Scientist: The target is a probable inactive acireductone dioxygenase from Chromadorea.

Target sequence: MVQIWQMEAYPCGDPRLPHHLFPPKMINPDELAKRTGTLYWKLDVSDQIGLSKRLTLLKKERSFKREDVFTLDAETTANFQDKIEELFEESCIAEDQARMIIDGCAYYDVEDKDGNWVRILCENGDLILIPAHTNFRFTTTPKNFVKMRRFFKDTENNTD

Starting binder: MARRRLTPAEAALADVYVDRFREYLDREVGGRFEELKRLYTEAFRLYLKRRFLRARRAGRSVTEEELEAFLRDFREDFLRRVAREEAARRQ

Here is the predicted structure of the unmutated complex.
């Protein structure tokens, strides 16, 4: 079961720590979707045919036309600390985005309509779709390693 | 690059509110919780920076009413964290 939780209102210190409420308030994918519009699926990466069919359908339904493979690894990424700090700055993009974790893990934080932040622990086989115009941010866990496929609707010029 | 930095006016205003926040923390807990005070002060400064930048992207300014609310909310959150830390030490 994917781990999703409401973040403390004013997290301090290392962003890669969990920063959950006390006691933790866990959220399921239905609540994540209701609060933030963010969608979640667990994909079976060992089923290559099923995975390919599922991703083809997703790309068609959401008009994703481009993808890449993104890796962040404290042992191999030049200027790792600067990069994770940059990626943790909140972003808001004019198109839907999807991310599938294929190795390691990471946190995606998304802001809901009330200004609360929800943290998703994304692990191998987790696929999320963050809707356009949603504030989000990204960091690793203390493991400092993630590899993911990223999906984009418009390769260059999607501005609203 | 320029979009990720505060203007001099915004920075000066942030400094005022960060100083007020730190003074409050020192009054409430004295010399105790020095690391927590440091972490909260840094978090408040970063929070103000993000609020200023978000407002600027929306074509508006952060109001004094908003700044006072941010300060109150951080003060309250700090006190809750202190209470939690003290309760945990008794268990």
């Amino acid at each position: 079961m994917v781990q999703i939780w409401q973040m403390e209102a004013y997290p301090c210190g290392d962003p890669r720590l969990p920063h959950h409420l006390f006691p933790p308030k866990m959220i399921n994918p239905d609540e994540l979707a209701k609060r933030t519009g963010t969608l979640y699926w667990k994909l079976d990466v060992s089923d290559q045919i099923g995975l390919s069919k599922r991703l083809t359908l997703l790309k068609k339904e959401r008009s994703f036309k481009r993808e890449d493979v993104f890796t962040l690894d404290a042992e191999t990424t030049a200027n790792f600390q600067d990069k994770i700090e940059e990626l943790f700055e909140e972003s808001c993009i004019a198109e839907d985005q999807a991310r599938m974790i294929i190795d390691g893990c990471a946190y995606y934080d998304v802001e809901d309509k009330d200004g609360n932040w929800v943290r998703i622990l994304c692990e191998n086989g987790d696929l999320i779709l963050i809707p356009a115009h949603t504030n989000f941010r990204f960091t690793t866990t203390p493991k400092n390693f993630v590899k993911m496929r990223r999906f984009f609707k418009d390769t260059e010029n999607n501005t609203d | 690059m320029a979009r990720r930095r505060l203007t001099p006016a915004e920075a000066a205003l942030a400094d005022v509110y960060v100083d007020r926040f730190r003074e409050y923390l020192d009054r409430e807990v004295g010399g105790r919780f020095e690391e927590l005070k440091r972490l909260y002060t840094e978090a408040f400064r970063l929070y103000l920076k993000r609020r200023f930048l978000r407002a600027r992207r929306a074509g508006r300014s952060v109001t004094e009413e908003e700044l006072e609310a941010f300060l109150r909310d951080f003060r309250e959150d700090f006190l809750r964290r202190v209470a939690r830390e003290e309760a945990a030490r008794r268990q």

Colleague: All structures and binding changes here are computed predictions, not measurements.

Scientist: How do R54Q and F74T together affect the bound state?

Colleague: It is predicted to be greatly destabilised. In the starting design, binder Arg54 forms salt bridges with target Glu90 and Glu111, while binder Phe74 rests against target Tyr10. Glutamine lacks the charge and threonine the ring, so either loss could matter. The mutant has no reliable placement, and the starting design remains the current lead.

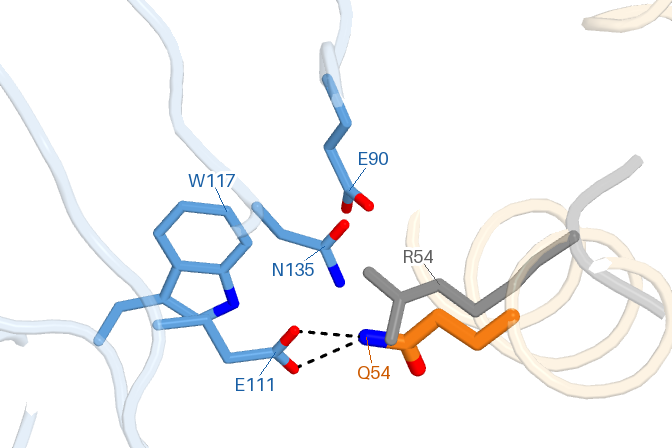
R54Q near target Glu90 and Glu111, with the old side chain gray, the new one orange and target residues blue. These views use one predicted model apiece and draw its polar contacts as dashes; only those that persist from model to model count as bonds in the text.

Scientist: Is Y40M an upgrade or a downgrade?

Colleague: A sideways move in predicted binding. Binder Tyr40, on helix 2, lies against target Cys12, which methionine only grazes. New contacts elsewhere may compensate, including a salt bridge from binder Arg81 to target Glu8. The current lead stays.

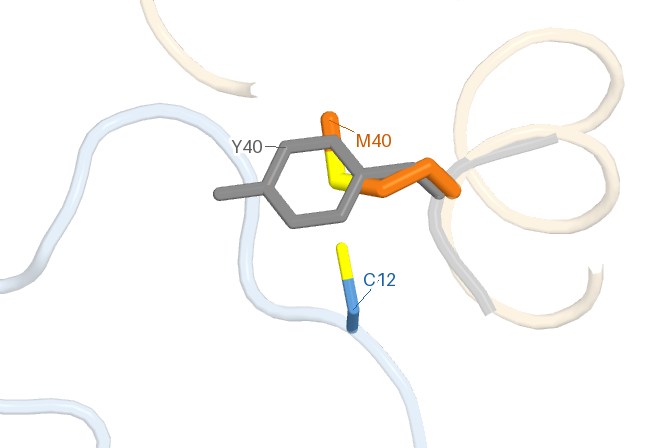
Y40M beside target Cys12.

Scientist: Will Y40W let the binder engage the target more strongly?

Colleague: No, less strongly, by the prediction. Tryptophan keeps the contact with target Cys12. On helix 3, binder Phe70 gains a contact with target Tyr10, but binder Asp73 and Asp77 lose theirs. The larger ring may disturb how the helices sit, and it is not kept.

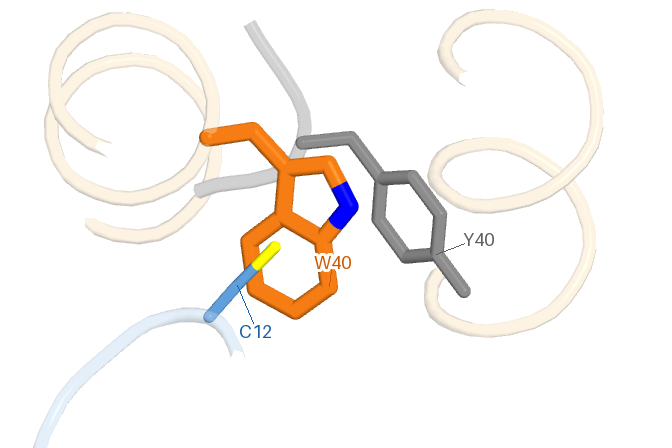
Y40W beside target Cys12.

Scientist: Sort R54K with D77L: stronger binder, weaker binder or no change?

Colleague: A much weaker binder is predicted. Binder Lys54 pairs with target Glu90 but no longer Glu111, perhaps because its single amino group cannot span them as arginine's broad tip does. Binder Leu77 still touches target Tyr10, but the pose shifts and binder Asp73 leaves that ring. Neither mutation is carried forward.

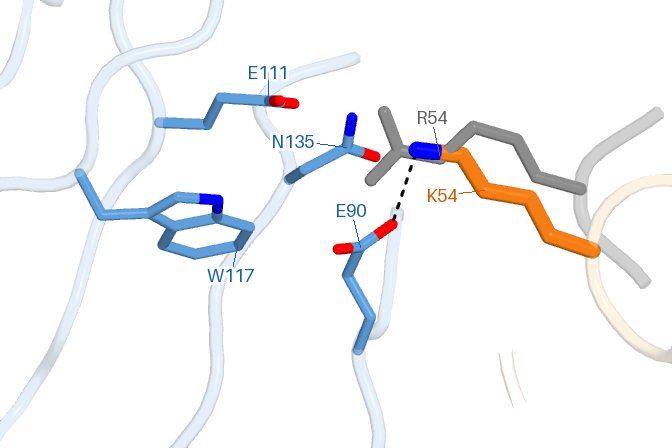
R54K near target Glu90 and Glu111.

Scientist: What do Y40R and R84S do to the bound state?

Colleague: They are predicted to destabilise it. Binder Arg40 trades contact with target Cys12 for a hydrogen bond to the target's Tyr10 backbone. At binder position 84, arginine lies against target Phe22, whereas short serine finds no lasting partner. New polar contacts from binder Arg81 apparently fail to repay the lost packing.

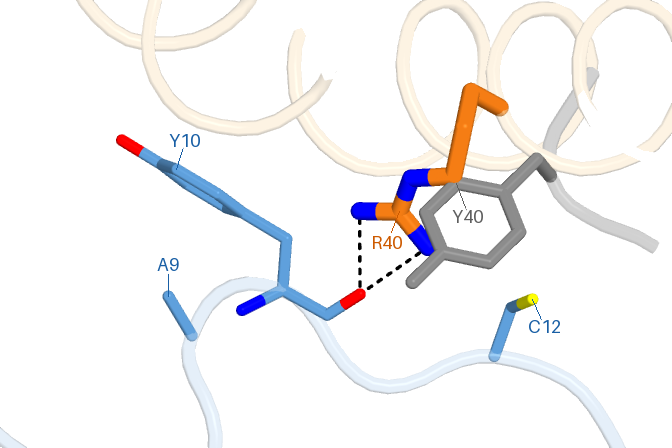
Y40R with target Ala9, Tyr10 and Cys12.

Scientist: Do R4Q, L39A and A43Q make an upgrade or a downgrade?

Colleague: A predicted downgrade. Binder Arg4, in the N-terminal loop, has a salt bridge to target Glu89 that neutral glutamine loses. Binder Leu39 sits against target Cys12, which alanine only brushes, while binder Gln43 keeps its predecessor's contact with that cysteine. The losses plausibly hurt, but the mutations cannot be separated.

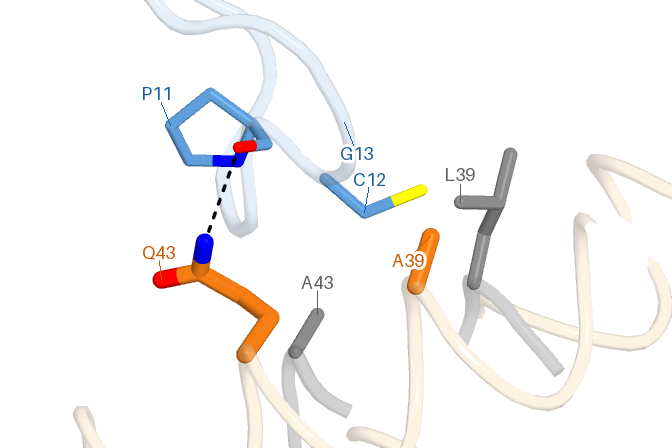
A43Q and L39A by target Pro11, Cys12 and Gly13.

Scientist: Does R84F give stronger engagement?

Colleague: No, the prediction is far weaker, with no dependable pose. Swapping binder Arg84 for a ring might seem to suit target Phe22, but arginine is flexible and can lay its charged tip against an aromatic face. The contacts do not explain why phenylalanine costs so much.

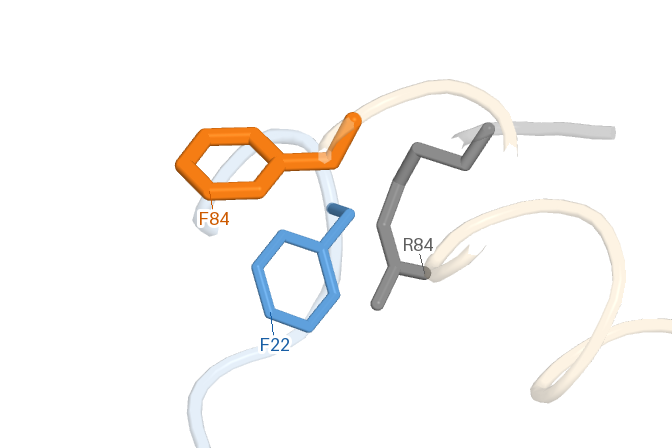
R84F next to target Phe22.

Scientist: Is L39N with F74L stronger, weaker or unchanged?

Colleague: Weaker, as modelled. Binder Asn39 touches target Gly13 instead of Cys12. Binder Leu74 still meets target Tyr10, though with less surface to offer than phenylalanine. Reduced nonpolar packing is a possible cause, and the starting design is still the current lead.

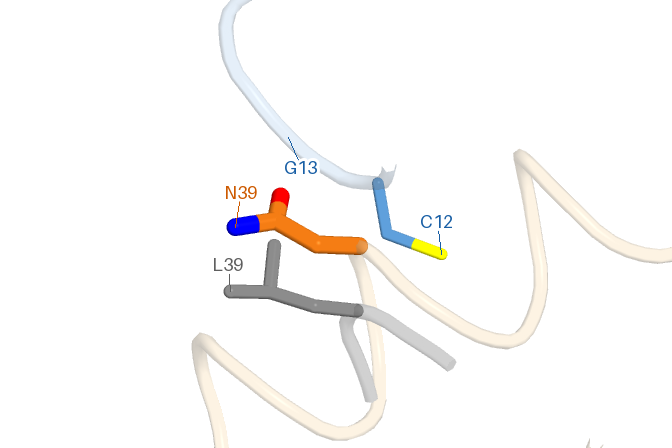
L39N near target Cys12 and Gly13.

Scientist: How does the bound state respond to R54F and D77N?

Colleague: It is heavily destabilised in the prediction, with no trustworthy pose. Binder Phe54 cannot form salt bridges with target Glu90 and Glu111. That seems a harsher change than neutralising binder Asp77 beside target Tyr10, although neither is tested alone.

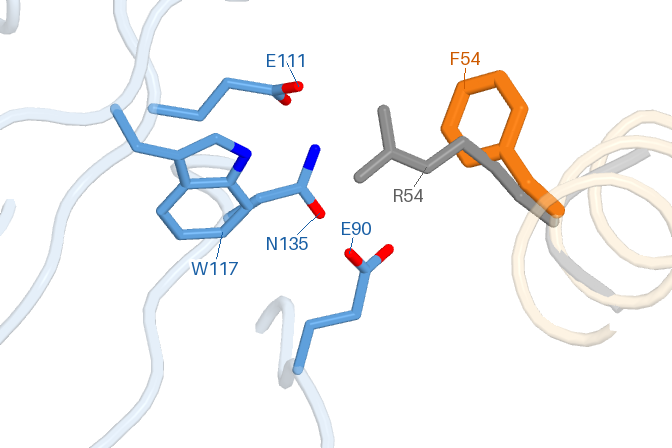
R54F by target Glu90 and Glu111, with the mutant laid onto the earlier design's pose.

Scientist: Upgrade or downgrade for D73P, F74N and R84D?

Colleague: A large predicted downgrade, and the binder's placement is uncertain. All three lie on helix 3, where binder Asp73 and Phe74 meet target Tyr10 and binder Arg84 meets target Phe22. Proline tends to break helices, asparagine removes a ring, and aspartate is short and oppositely charged to arginine. Any could contribute.

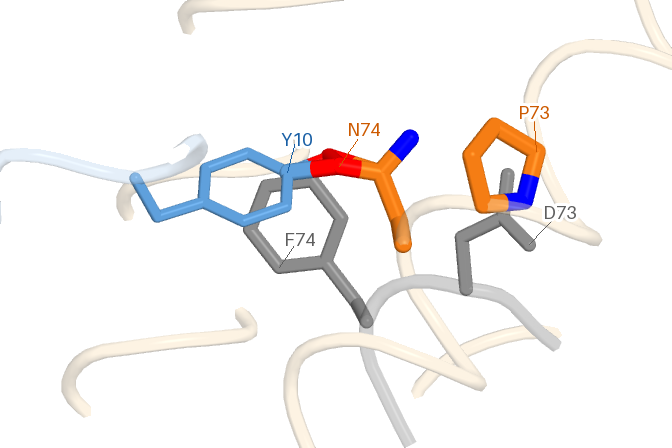
F74N and D73P beside target Tyr10.

Scientist: Will the binder hold the target more tightly with R50F?

Colleague: Yes, it is expected to. Binder Arg50, on helix 2, sits close to target Arg137, putting positive charges together. Phenylalanine instead settles against target Glu89 and Glu90. This single mutation probably both relieves repulsion and adds packing, and the mutant becomes the current lead.

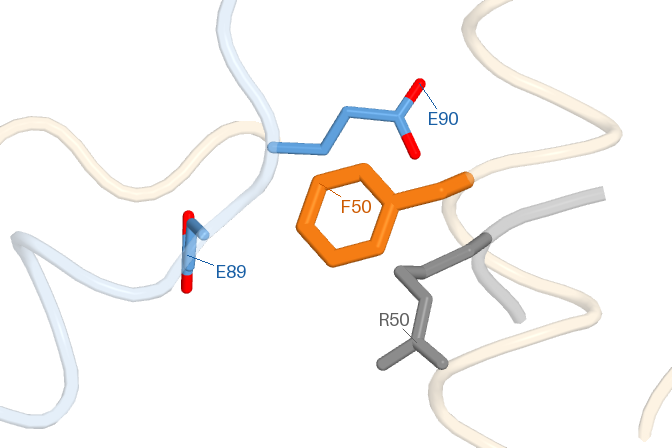
R50F with target Glu89 and Glu90.

Scientist: Where do A2R, Y47M and R54T fall: stronger, weaker or no change?

Colleague: Much weaker in predicted binding, and in a different pose. The binder's backbone hydrogen bond at position 2 moves from target Glu86 to Cys92. Binder position 47 leaves target Tyr10 for Pro11, Cys12 and Pro15. Binder Thr54 has no stable partner in place of arginine's salt bridges, which may be what frees the binder to move. None is kept.

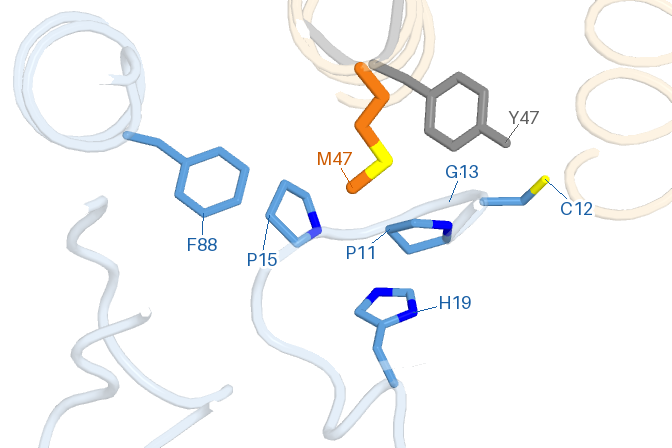
Y47M near target Pro11, Cys12 and Pro15, with the old binder laid onto the new pose.

Scientist: What is the impact of M1S, F50W and D77H on the bound state?

Colleague: A large computed destabilisation. Binder Ser1 loses methionine's faint touch on target Glu86, and binder His77 stays against target Tyr10. Binder Trp50 keeps target Glu90 but exchanges Glu89 for Phe88 and Arg137. Binder Leu39 also leaves target Cys12. Tryptophan may be too bulky here, though that is not isolated.

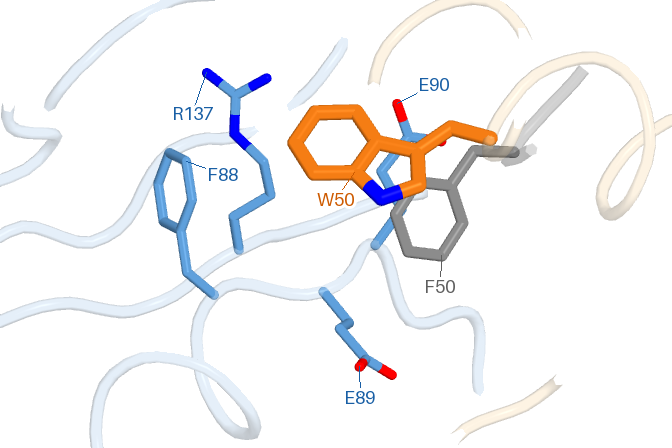
F50W among target Phe88, Glu89, Glu90 and Arg137.

Scientist: Is R4K with R57I an upgrade or a downgrade?

Colleague: A steep predicted downgrade, without a convincing pose. In the current lead, binder Arg4 hydrogen-bonds to the target's Glu90 backbone. Binder Arg57 touches target Cys92 and Asp160 and hydrogen-bonds to Asn135. Lysine keeps the charge but changes the geometry, and isoleucine's side chain cannot hydrogen-bond, so either could be responsible.

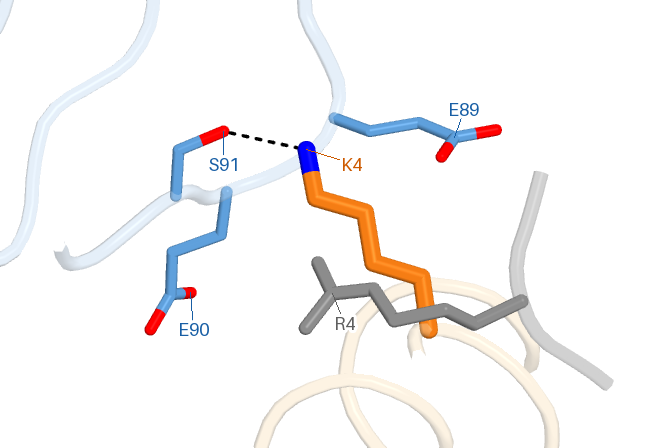
R4K near target Glu89, Glu90 and Ser91.

Scientist: Do L39E, Y47F and D77H strengthen engagement?

Colleague: Yes, according to the prediction. Binder Glu39 keeps target Gly13 but loses Cys12. Binder Phe47, lacking tyrosine's hydroxyl, touches target Pro11 and Phe88 as well as Tyr10. Binder His77 still meets target Tyr10, adding a hydrogen bond to its backbone and a contact with Glu8. Binder Leu46 and Phe70 also join in, against target Phe88 and Tyr10 respectively. Fuller packing around these rings may explain the gain, but no single mutation earns the credit. All three enter the current lead.

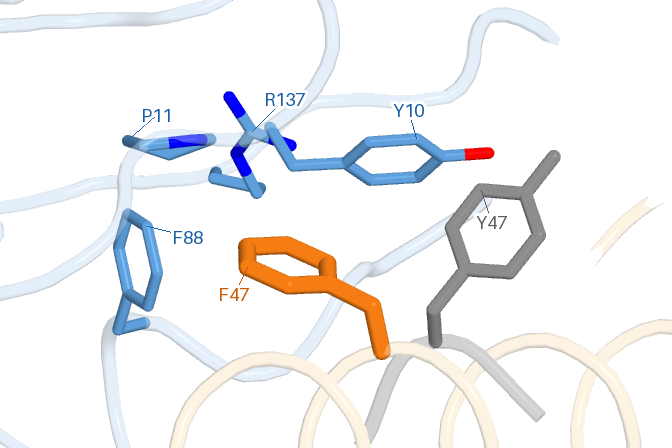
Y47F with target Tyr10, Pro11 and Phe88.

Scientist: Which bin for M1G, F50R and F52L: stronger, weaker or no change?

Colleague: Far weaker, the prediction says, with no settled pose. Glycine removes the side chain of binder Met1, which lies against target Glu86, while binder Phe52 has no consistent target contact. F50R gives up the ring on target Glu89 and Glu90 and may restore repulsion with Arg137. Yet the starting design docks with Arg50, so that may be only part of the reason. The current lead stands.

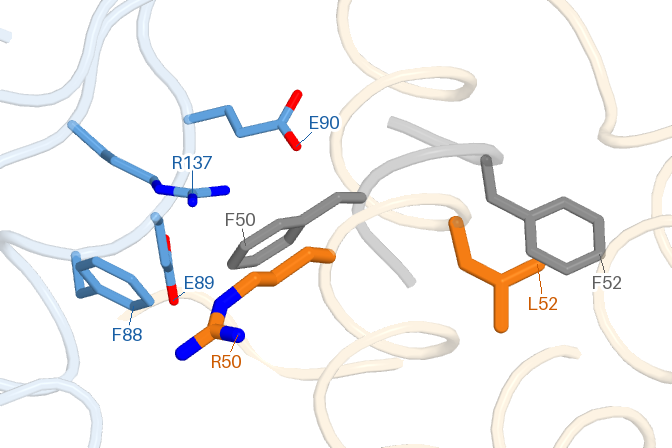
F50R and F52L near target Phe88, Glu89, Glu90 and Arg137.

Scientist: How do Y40W and A43G affect the bound state?

Colleague: They are predicted to stabilise it, and both are kept. Binder Trp40 maintains the contact with target Cys12, while Gly43 only skims it, unlike alanine. Binder Asp73 gains a hydrogen bond to target Tyr10 as binder Arg51 and His77 lose theirs, and His77 moves from target Glu8 to Ala9. Y40W alone is unfavourable in the starting design. Glycine, a helical turn away, may make room for the ring, though the intervening mutations could also matter.

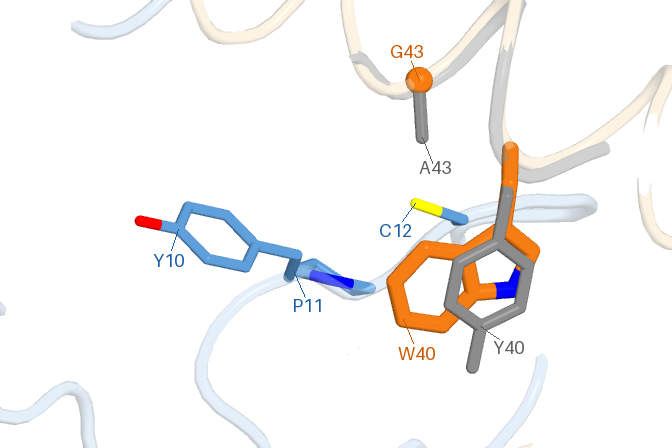
Y40W and A43G by target Tyr10, Pro11 and Cys12.

Scientist: Which design is best overall?

Colleague: This last mutant, carrying L39E, Y40W, A43G, Y47F, R50F and D77H. It has a confidently modelled interface and far better predicted binding than the start.

Final sequence: MARRRLTPAEAALADVYVDRFREYLDREVGGRFEELKREWTEGFRLFLKFRFLRARRAGRSVTEEELEAFLRDFREHFLRRVAREEAARRQ

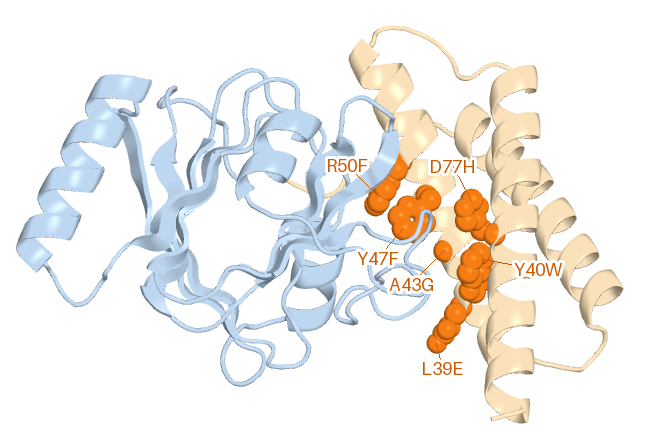
The final complex, with the target pale blue, the binder pale orange and side chains that differ from the start as orange spheres.

Scientist: What does this target want from a binder?

Colleague: The predictions favor aromatic packing around the target's loop from Tyr10 to Cys12. Binder Phe47, Phe70, Phe74 and His77 gather around target Tyr10, with binder Asp73 supplying a hydrogen bond. Binder Trp40 covers target Cys12, and is favored in the design that also has tiny Gly43. Binder Leu46, Phe47 and Phe50 meet target Phe88.

For the target's acidic stretch, they favor long, positive side chains: binder Arg54 bridging target Glu90 and Glu111, Lys49 pairing with Glu89, and Arg3 with Asp82 and Glu85. Binder Arg57 reaches target Asn135, and binder Arg84 rests on target Phe22. Binder position 50 is the exception, where phenylalanine beats arginine, probably because target Arg137 is close.

They argue against positive charge at binder position 50, phenylalanine at 84, shrinking Phe74, and replacing Arg54, even with lysine. The last two cautions rest on combined mutations, so they are less certain.